User: The target is an acetyltransferase (GNAT) family protein from Clostridiaceae.

Target sequence: MDSAKKSIFQLKNYKVKKLDFEKDLKALLQLCENCKDFYELNGIESVNLETAKEIFKELPPGKEYDSKMVIGVYNDKDTLIGIIEGVTDFPENYTWYIGQMMISVDYRNKGLGEEFYRGFEKWAVMNSVNCIKLGVLEENTNGLRFWKRMGFRIIKKIDNFKIGNIETTAFKMENDLK

Starting minibinder: DVIAFLRDLRRDPDIDWREMYERVRAVFDELDDPRSREAQGAEDFLDYAELLWFARDPNPDAEARRIAGEVLRYLEQ

Folding the sequences together gives this model.
Amino acid sequence: MDSAKKSIFQLKNYKVKKLDFEKDLKALLQLCENCKDFYELNGIESVNLETAKEIFKELPPGKEYDSKMVIGVYNDKDTLIGIIEGVTDFPENYTWYIGQMMISVDYRNKGLGEEFYRGFEKWAVMNSVNCIKLGVLEENTNGLRFWKRMGFRIIKKIDNFKIGNIETTAFKMENDLK
Amino acid sequence: DVIAFLRDLRRDPDIDWREMYERVRAVFDELDDPRSREAQGAEDFLDYAELLWFARDPNPDAEARRIAGEVLRYLEQ
Repeated sequence: MDSAKKSIFQLKNYKVKKLDFEKDLKALLQLCENCKDFYELNGIESVNLETAKEIFKELPPGKEYDSKMVIGVYNDKDTLIGIIEGVTDFPENYTWYIGQMMISVDYRNKGLGEEFYRGFEKWAVMNSVNCIKLGVLEENTNGLRFWKRMGFRIIKKIDNFKIGNIETTAFKMENDLK
Repeated sequence: DVIAFLRDLRRDPDIDWREMYERVRAVFDELDDPRSREAQGAEDFLDYAELLWFARDPNPDAEARRIAGEVLRYLEQ
């Protein structure tokens, strides 16, 4: 059974759906443009169409597009205001890996992020997922606080992680759902 | 032999970082003792490489080769 066939979760005041590359690329680009602070930290002066395409197209080793998730949350005017992006069964079976989570700047610090993640978490449990994993960079202190509040713990510290000309520390984090 | 295996992977210019990951994962899954130095070295490579799939600069192939080299040096001590 393909886990993509299970009904996706919904939120009380927000619509949630899986995004489609052909239909939803423009909306995703607009969300990326509303989240320029994520990109400016890495010296990216402009967000463009390739930025949004990469969210759909990036896969970890050994995975195919049937494992890819790009989950969007919409406000009551059908504007895309957030995503969770990731893959199923990576790095091992019964583990979902979150690659990226973004919330439009206008909706931050209003409880949406927690509500969205908790819905995603419940959906993962419904799909027999045992844990959710992610990585986070040391300088993303808001992200670290958020994931700890969601129940993630650091399971690995990776010093000397290089991104371009920057060397930093990355943390692997895990939320054990069993 | 994880040491010989990592040497061969590092030297092959045609293997990209994704294939390195898959091959190291296969070796790691077949090791008898997950607490051995070899298993921990392979796991360190795998843990780093998991993060490369959304990190873009520098070239992830070069980063995977660099980390394989660091693991190899650790194992050879």

Reply: All structures and effects on binding discussed here are a model's predictions, presumably reasonable but not measured.

User: The first mutant carries E50Q and D57Y. The binder's Glu50, in helix 3, rests on target Phe90 and forms a salt bridge with Lys172. Its loop residue Asp57 grazes target Lys162, Ile163 and Gly164. What happens?

Reply: The result is a predicted loss. Gln50 hydrogen-bonds to Lys172, while Tyr57 lies against target Phe161 and bonds to the Lys162 backbone. Binder Tyr48 loses its own bond to that backbone, so the bulky tyrosine may be displacing useful contacts.

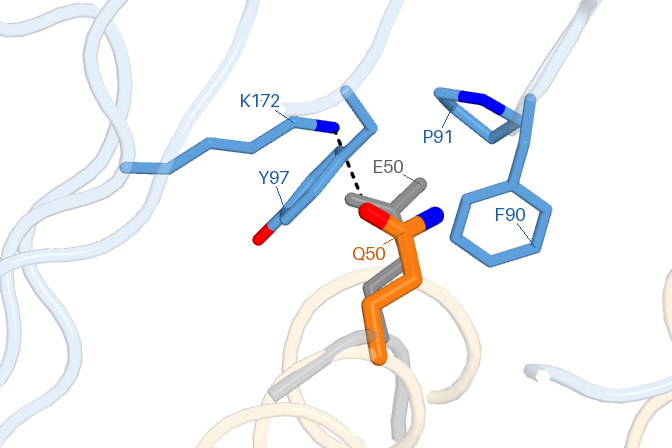
E50Q beside target Phe90, Pro91, Tyr97 and Lys172, with the old side chain gray, the new one orange and the target blue. Here and below, any dashes link polar atoms that lie close in one sampled model; the text goes by what most predictions agree on, which may be fewer bonds.

User: What about F54M with P58H? The binder's Phe54, in helix 3, brushes target Tyr97 and Gly99, and its loop residue Pro58 sits on target Gly164.

Reply: The modelled interface is about as good as before, so neither replacement is kept. Met54 settles against Gly99 while His58 makes only glancing contact, and these shifts may cancel.

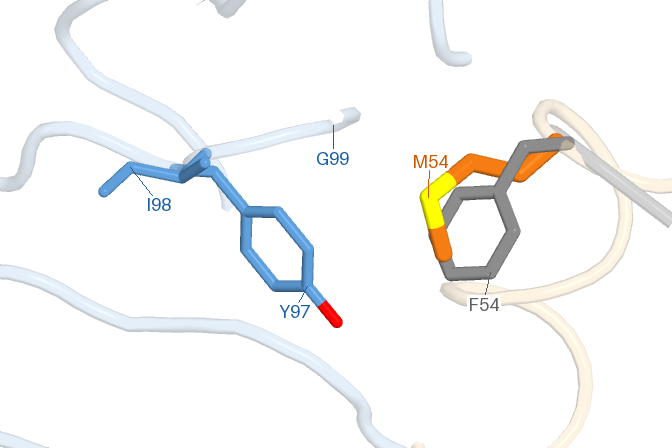
F54M with target Tyr97, Ile98 and Gly99.

User: And Y48F with R56Q? Binder Tyr48 lies on target Ile158 and Phe161 and hydrogen-bonds to the Lys162 backbone. Arg56, in the binder's loop, skims target Glu58.

Reply: The modelled interface deteriorates. Phe48 keeps the hydrophobic contacts but lacks the hydroxyl for the backbone bond. That is a plausible cause, though Gln56 also removes a positive charge near target Glu54 and Glu58.

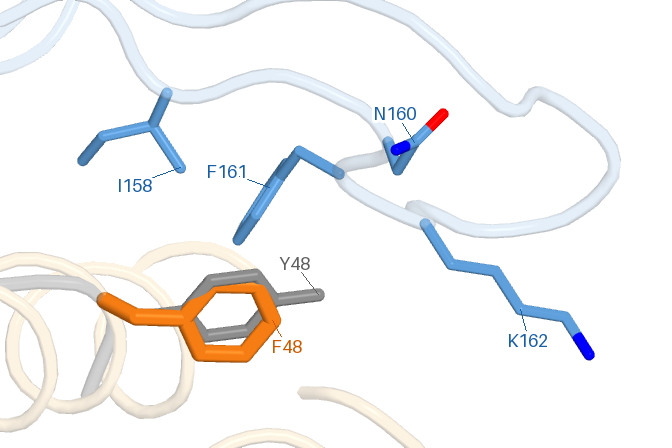
Y48F with target Ile158, Asn160, Phe161 and Lys162.

User: Suppose R18K is paired with D32P. In binder helix 2, Arg18 forms a salt bridge with target Glu58, bonds to the Leu59 backbone and leans on Pro61. Binder Asp32 is in a loop, without lasting target contact.

Reply: This brings a predicted gain, and the mutant becomes the current lead. Lys18 keeps the Leu59 and Pro61 contacts but drops the salt bridge, and Pro32 stays off the target. The contacts don't explain the gain, although proline might stiffen its loop.

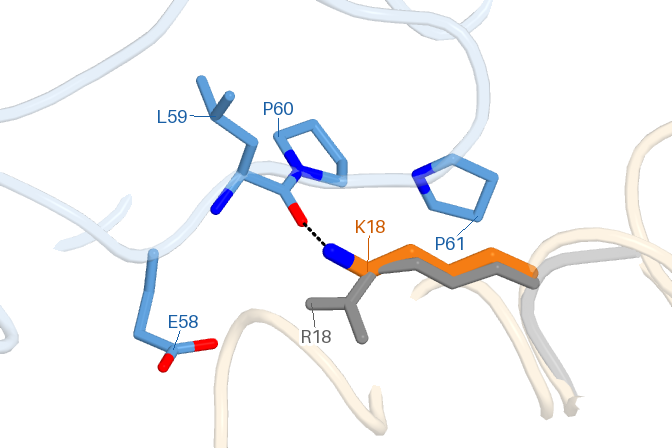
R18K with target Glu58, Leu59, Pro60 and Pro61.

User: How do E50D and R66K fare? In the current lead, Glu50 touches target Phe90, hydrogen-bonds to Tyr97 and pairs with Lys172. Arg66, in binder helix 4, lies against target Lys162 despite their like charges.

Reply: They give a predicted loss. Asp50 holds the salt bridge but no longer contacts Tyr97, and Lys66 comes away from the target. Reduced reach at either position could be responsible.

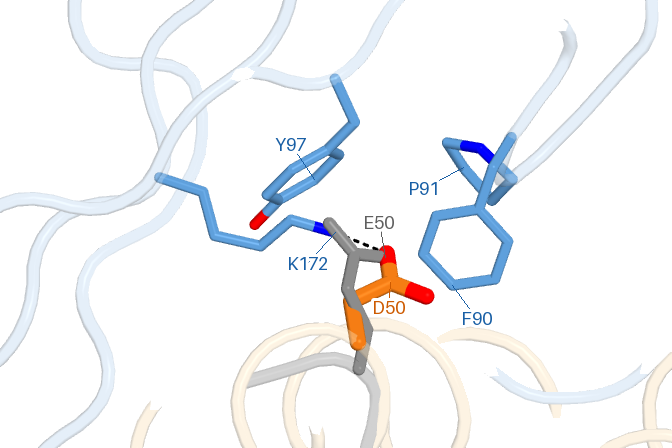
E50D with target Phe90, Pro91, Tyr97 and Lys172.

User: What of K18Q and F54L? Binder Lys18 contacts target Leu59 and Pro61, and binder Phe54 now rests on target Gly135 and Leu137.

Reply: Against the current lead, the modelled interface deteriorates. Gln18 preserves lysine's contacts, but Leu54 sits on target Gly99 instead, and neighboring binder Trp53 loses a bond to the target's Glu58 backbone. Leucine may fit poorly here, though the lost charge at position 18 could also matter.

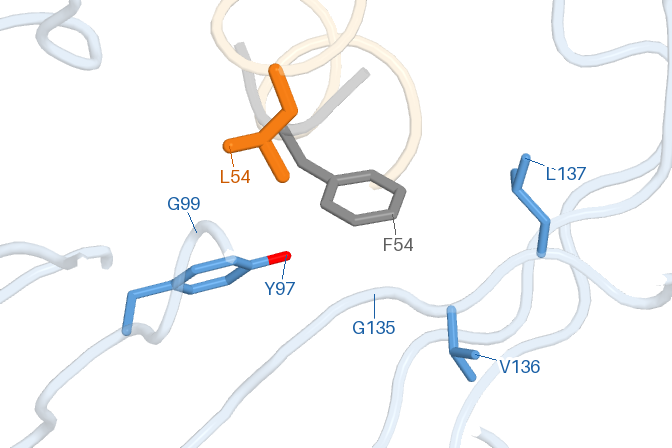
F54L with target Tyr97, Gly99, Gly135, Val136 and Leu137.

User: Consider E22L, R25K and F54Q. In binder helix 2, Glu22 touches target Gly62 and Arg25 grazes Pro91. Binder Phe54 again starts on target Gly135 and Leu137.

Reply: The modelled interface improves, making this the current lead. Gln54 hydrogen-bonds to target Tyr97 and the backbones of Gly99 and Gly135. Glycines leave a strand's backbone accessible, which probably suits an amide better than a purely hydrophobic side chain. Leu22 also adds contact with target Pro61, while Lys25 stays marginal, so no single replacement can take the credit.

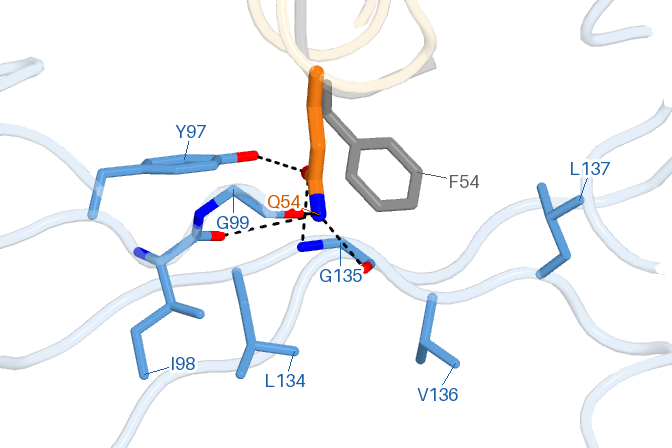
F54Q with target Tyr97, Gly99, Gly135 and Leu137.

User: Do E43Q and G69S matter? The binder's Glu43, in helix 3, only brushes target Lys156, and its Gly69, in helix 4, makes no lasting contact.

Reply: The prediction is essentially unchanged, and the current lead stays. Neither new residue engages the target, suggesting that these positions contribute little directly.

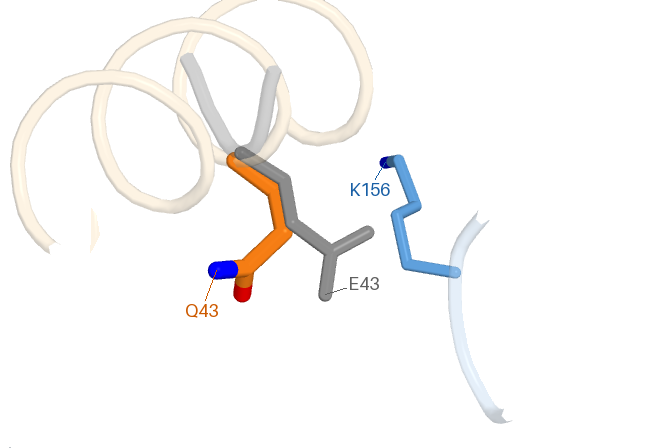
E43Q with target Lys156.

User: What if E50Q comes with A68T? Binder Glu50 now lies on target Phe90 and Pro91 and pairs with Lys172. Ala68, in binder helix 4, is off the interface.

Reply: This time there is a predicted gain, and both replacements enter the current lead. Gln50 keeps the packing and hydrogen-bonds to Lys172, while Thr68 stays clear of the target. Elsewhere, binder Tyr48 gains a bond to the target's Asn160 backbone, and binder Leu52 meets target Phe161. Subtle repositioning may be responsible. The earlier loss with E50Q may reflect D57Y or the different background.

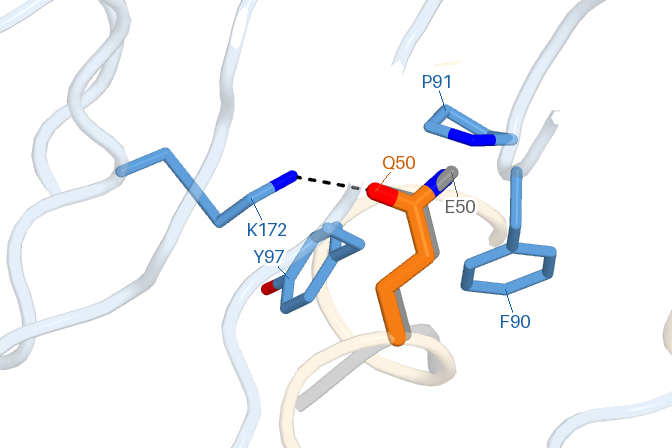
E50Q with target Phe90, Pro91, Tyr97 and Lys172.

User: How about E43D and E63L? Binder Glu43 skims target Lys156, and Glu63, in binder helix 4, lies against target Lys162.

Reply: The predicted loss is large. Asp43 gains a salt bridge with Lys156 and Leu63 still touches Lys162, but binder Tyr48 and Arg66 both lose their bonds to the target's Asn160 backbone. Glu63 may have been easing the repulsion between Arg66 and Lys162, though its replacement is not tested alone.

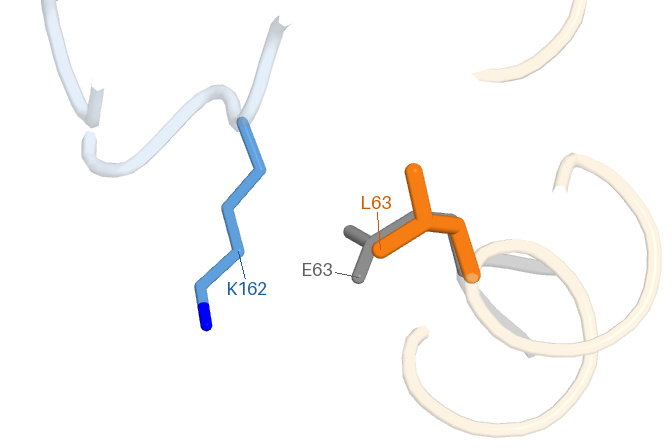
E63L with target Lys162.

User: What follows from Q50E, D57A and Y74W? Binder Gln50 touches target Phe90 and Pro91 and bonds to Lys172. Binder Asp57 grazes target Lys162 and Ile163, and Tyr74, in helix 4, has no stable contact.

Reply: There is no clear predicted gain or loss, so the current lead stands. Glu50 restores the salt bridge, while Ala57 and Trp74 stay off the target. Position 50 seems to accept either glutamate or glutamine, which cautions against crediting the previous gain to Gln50 alone.

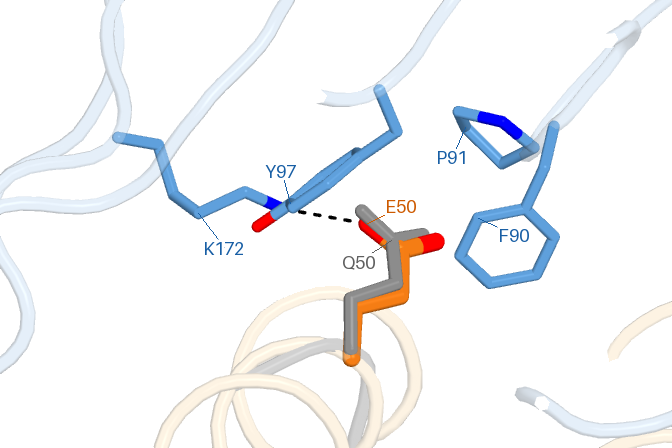
Q50E with target Phe90, Pro91, Tyr97 and Lys172.

User: And D14A with Q77S? Binder Asp14 is in a loop and Gln77 ends the chain, neither steadily touching the target.

Reply: The modelled interface holds level, and neither is adopted. Both new residues remain out of contact. Binder Leu52 slips off target Phe161 at no evident cost.

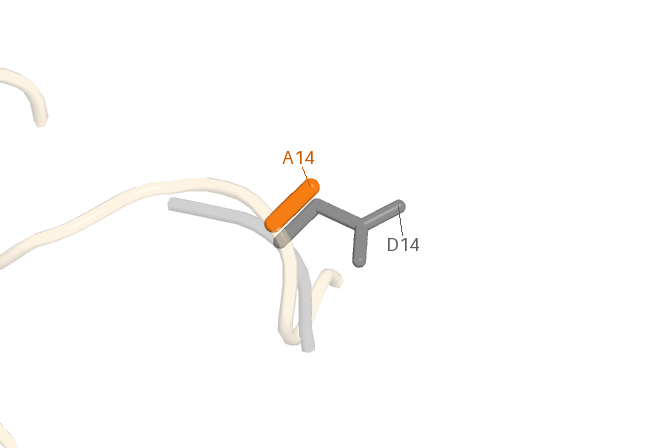
D14A, with no target residue close enough to draw.

User: What do W53L and E70S do? Trp53, in binder helix 3, spans target Glu58, Leu59, Pro60, Val87, Tyr97 and Gly99. Binder Glu70, in helix 4, brushes target Asn160.

Reply: The modelled interface deteriorates sharply. Leu53 reaches only Glu58 and Pro60, and Ser70 loses its faint contact. The likely main cause is that leucine cannot bridge from the target's loop to its strands as the broad indole ring does.

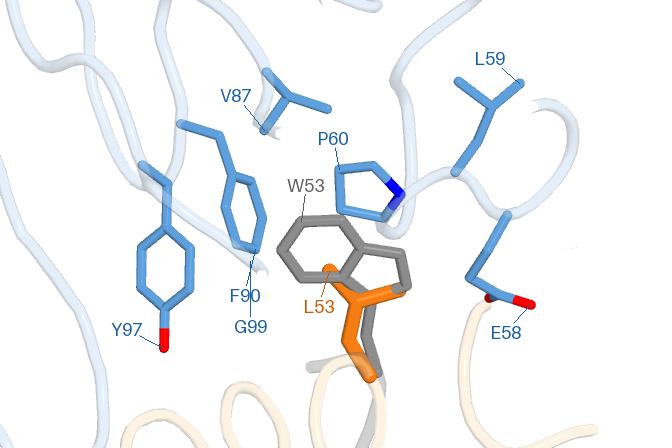
W53L with target Glu58, Leu59, Pro60, Val87, Tyr97 and Gly99.

User: What about A62E with Y74W? Both positions are in binder helix 4, without steady target contact.

Reply: Predicted binding stays about the same, as does the current lead. Neither Glu62 nor Trp74 engages the target, so the added charge and bulk probably have nothing to act on.

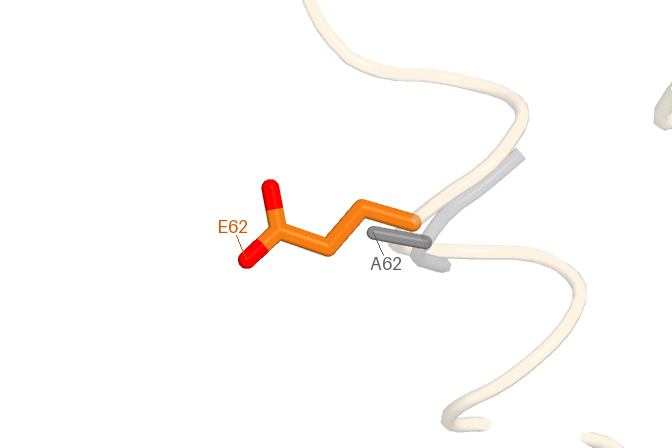
A62E, with no target residue near enough to show.

User: And D57A with A62E? Binder Asp57 lightly touches target Lys162 and Ile163, while binder Ala62 makes no lasting contact.

Reply: Again the modelled interface neither improves nor deteriorates appreciably, and the replacements are left out. Neither new residue contacts the target, so Asp57's light touch appears dispensable.

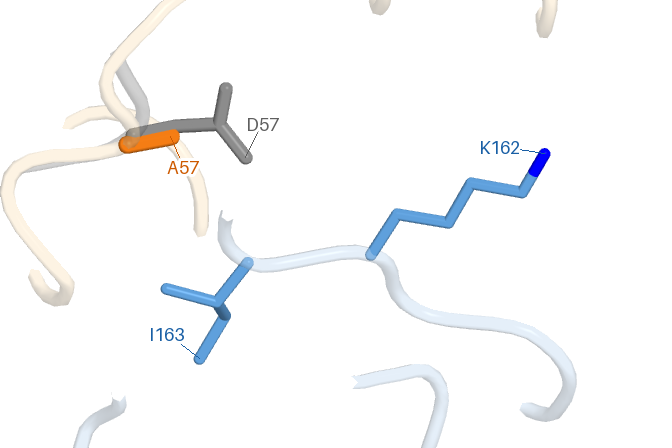
D57A with target Lys162 and Ile163.

User: Which design is best overall?

Reply: The best carries R18K, E22L, R25K, D32P, E50Q, F54Q and A68T. It shows a large predicted gain over the start, and its interface is modelled with confidence.

Final sequence: DVIAFLRDLRRDPDIDWKEMYLRVKAVFDELPDPRSREAQGAEDFLDYAQLLWQARDPNPDAEARRITGEVLRYLEQ

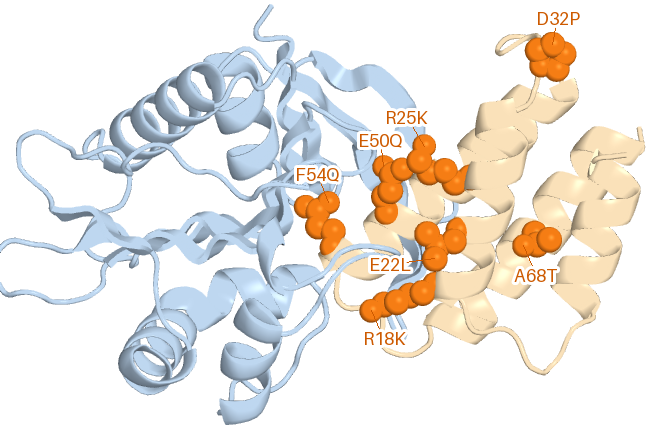
The final complex, with the target pale blue, the binder pale orange and side chains that differ from the start as orange spheres.

User: What does this target want from a binder?

Reply: The predictions favor an interface centered on binder helix 3. It needs a large aromatic at 53, between the target's Pro60 loop and its strands, and an amide at 54 to bond with target Tyr97, Gly99 and Gly135. Binder Tyr48 and Leu51 cover target Ile158 and Phe161, with the tyrosine also bonding to nearby backbone. Binder Asp44 and Asp47 supply negative charge for the target's Lys156 and Lys172, and position 50 takes glutamine or glutamate.

On one flank, binder Trp17, Lys18, Tyr21 and Leu22 gather around target Pro61. On the other, binder Glu63 and Arg66 meet target Lys162.

Although the evidence comes from combined replacements, the predictions argue against shrinking binder Trp53, removing Tyr48's hydroxyl, shortening residue 50, or placing leucine at 54 or 63 or tyrosine at 57. An extra salt bridge is no guarantee of a predicted gain, especially when backbone hydrogen bonds are lost alongside it.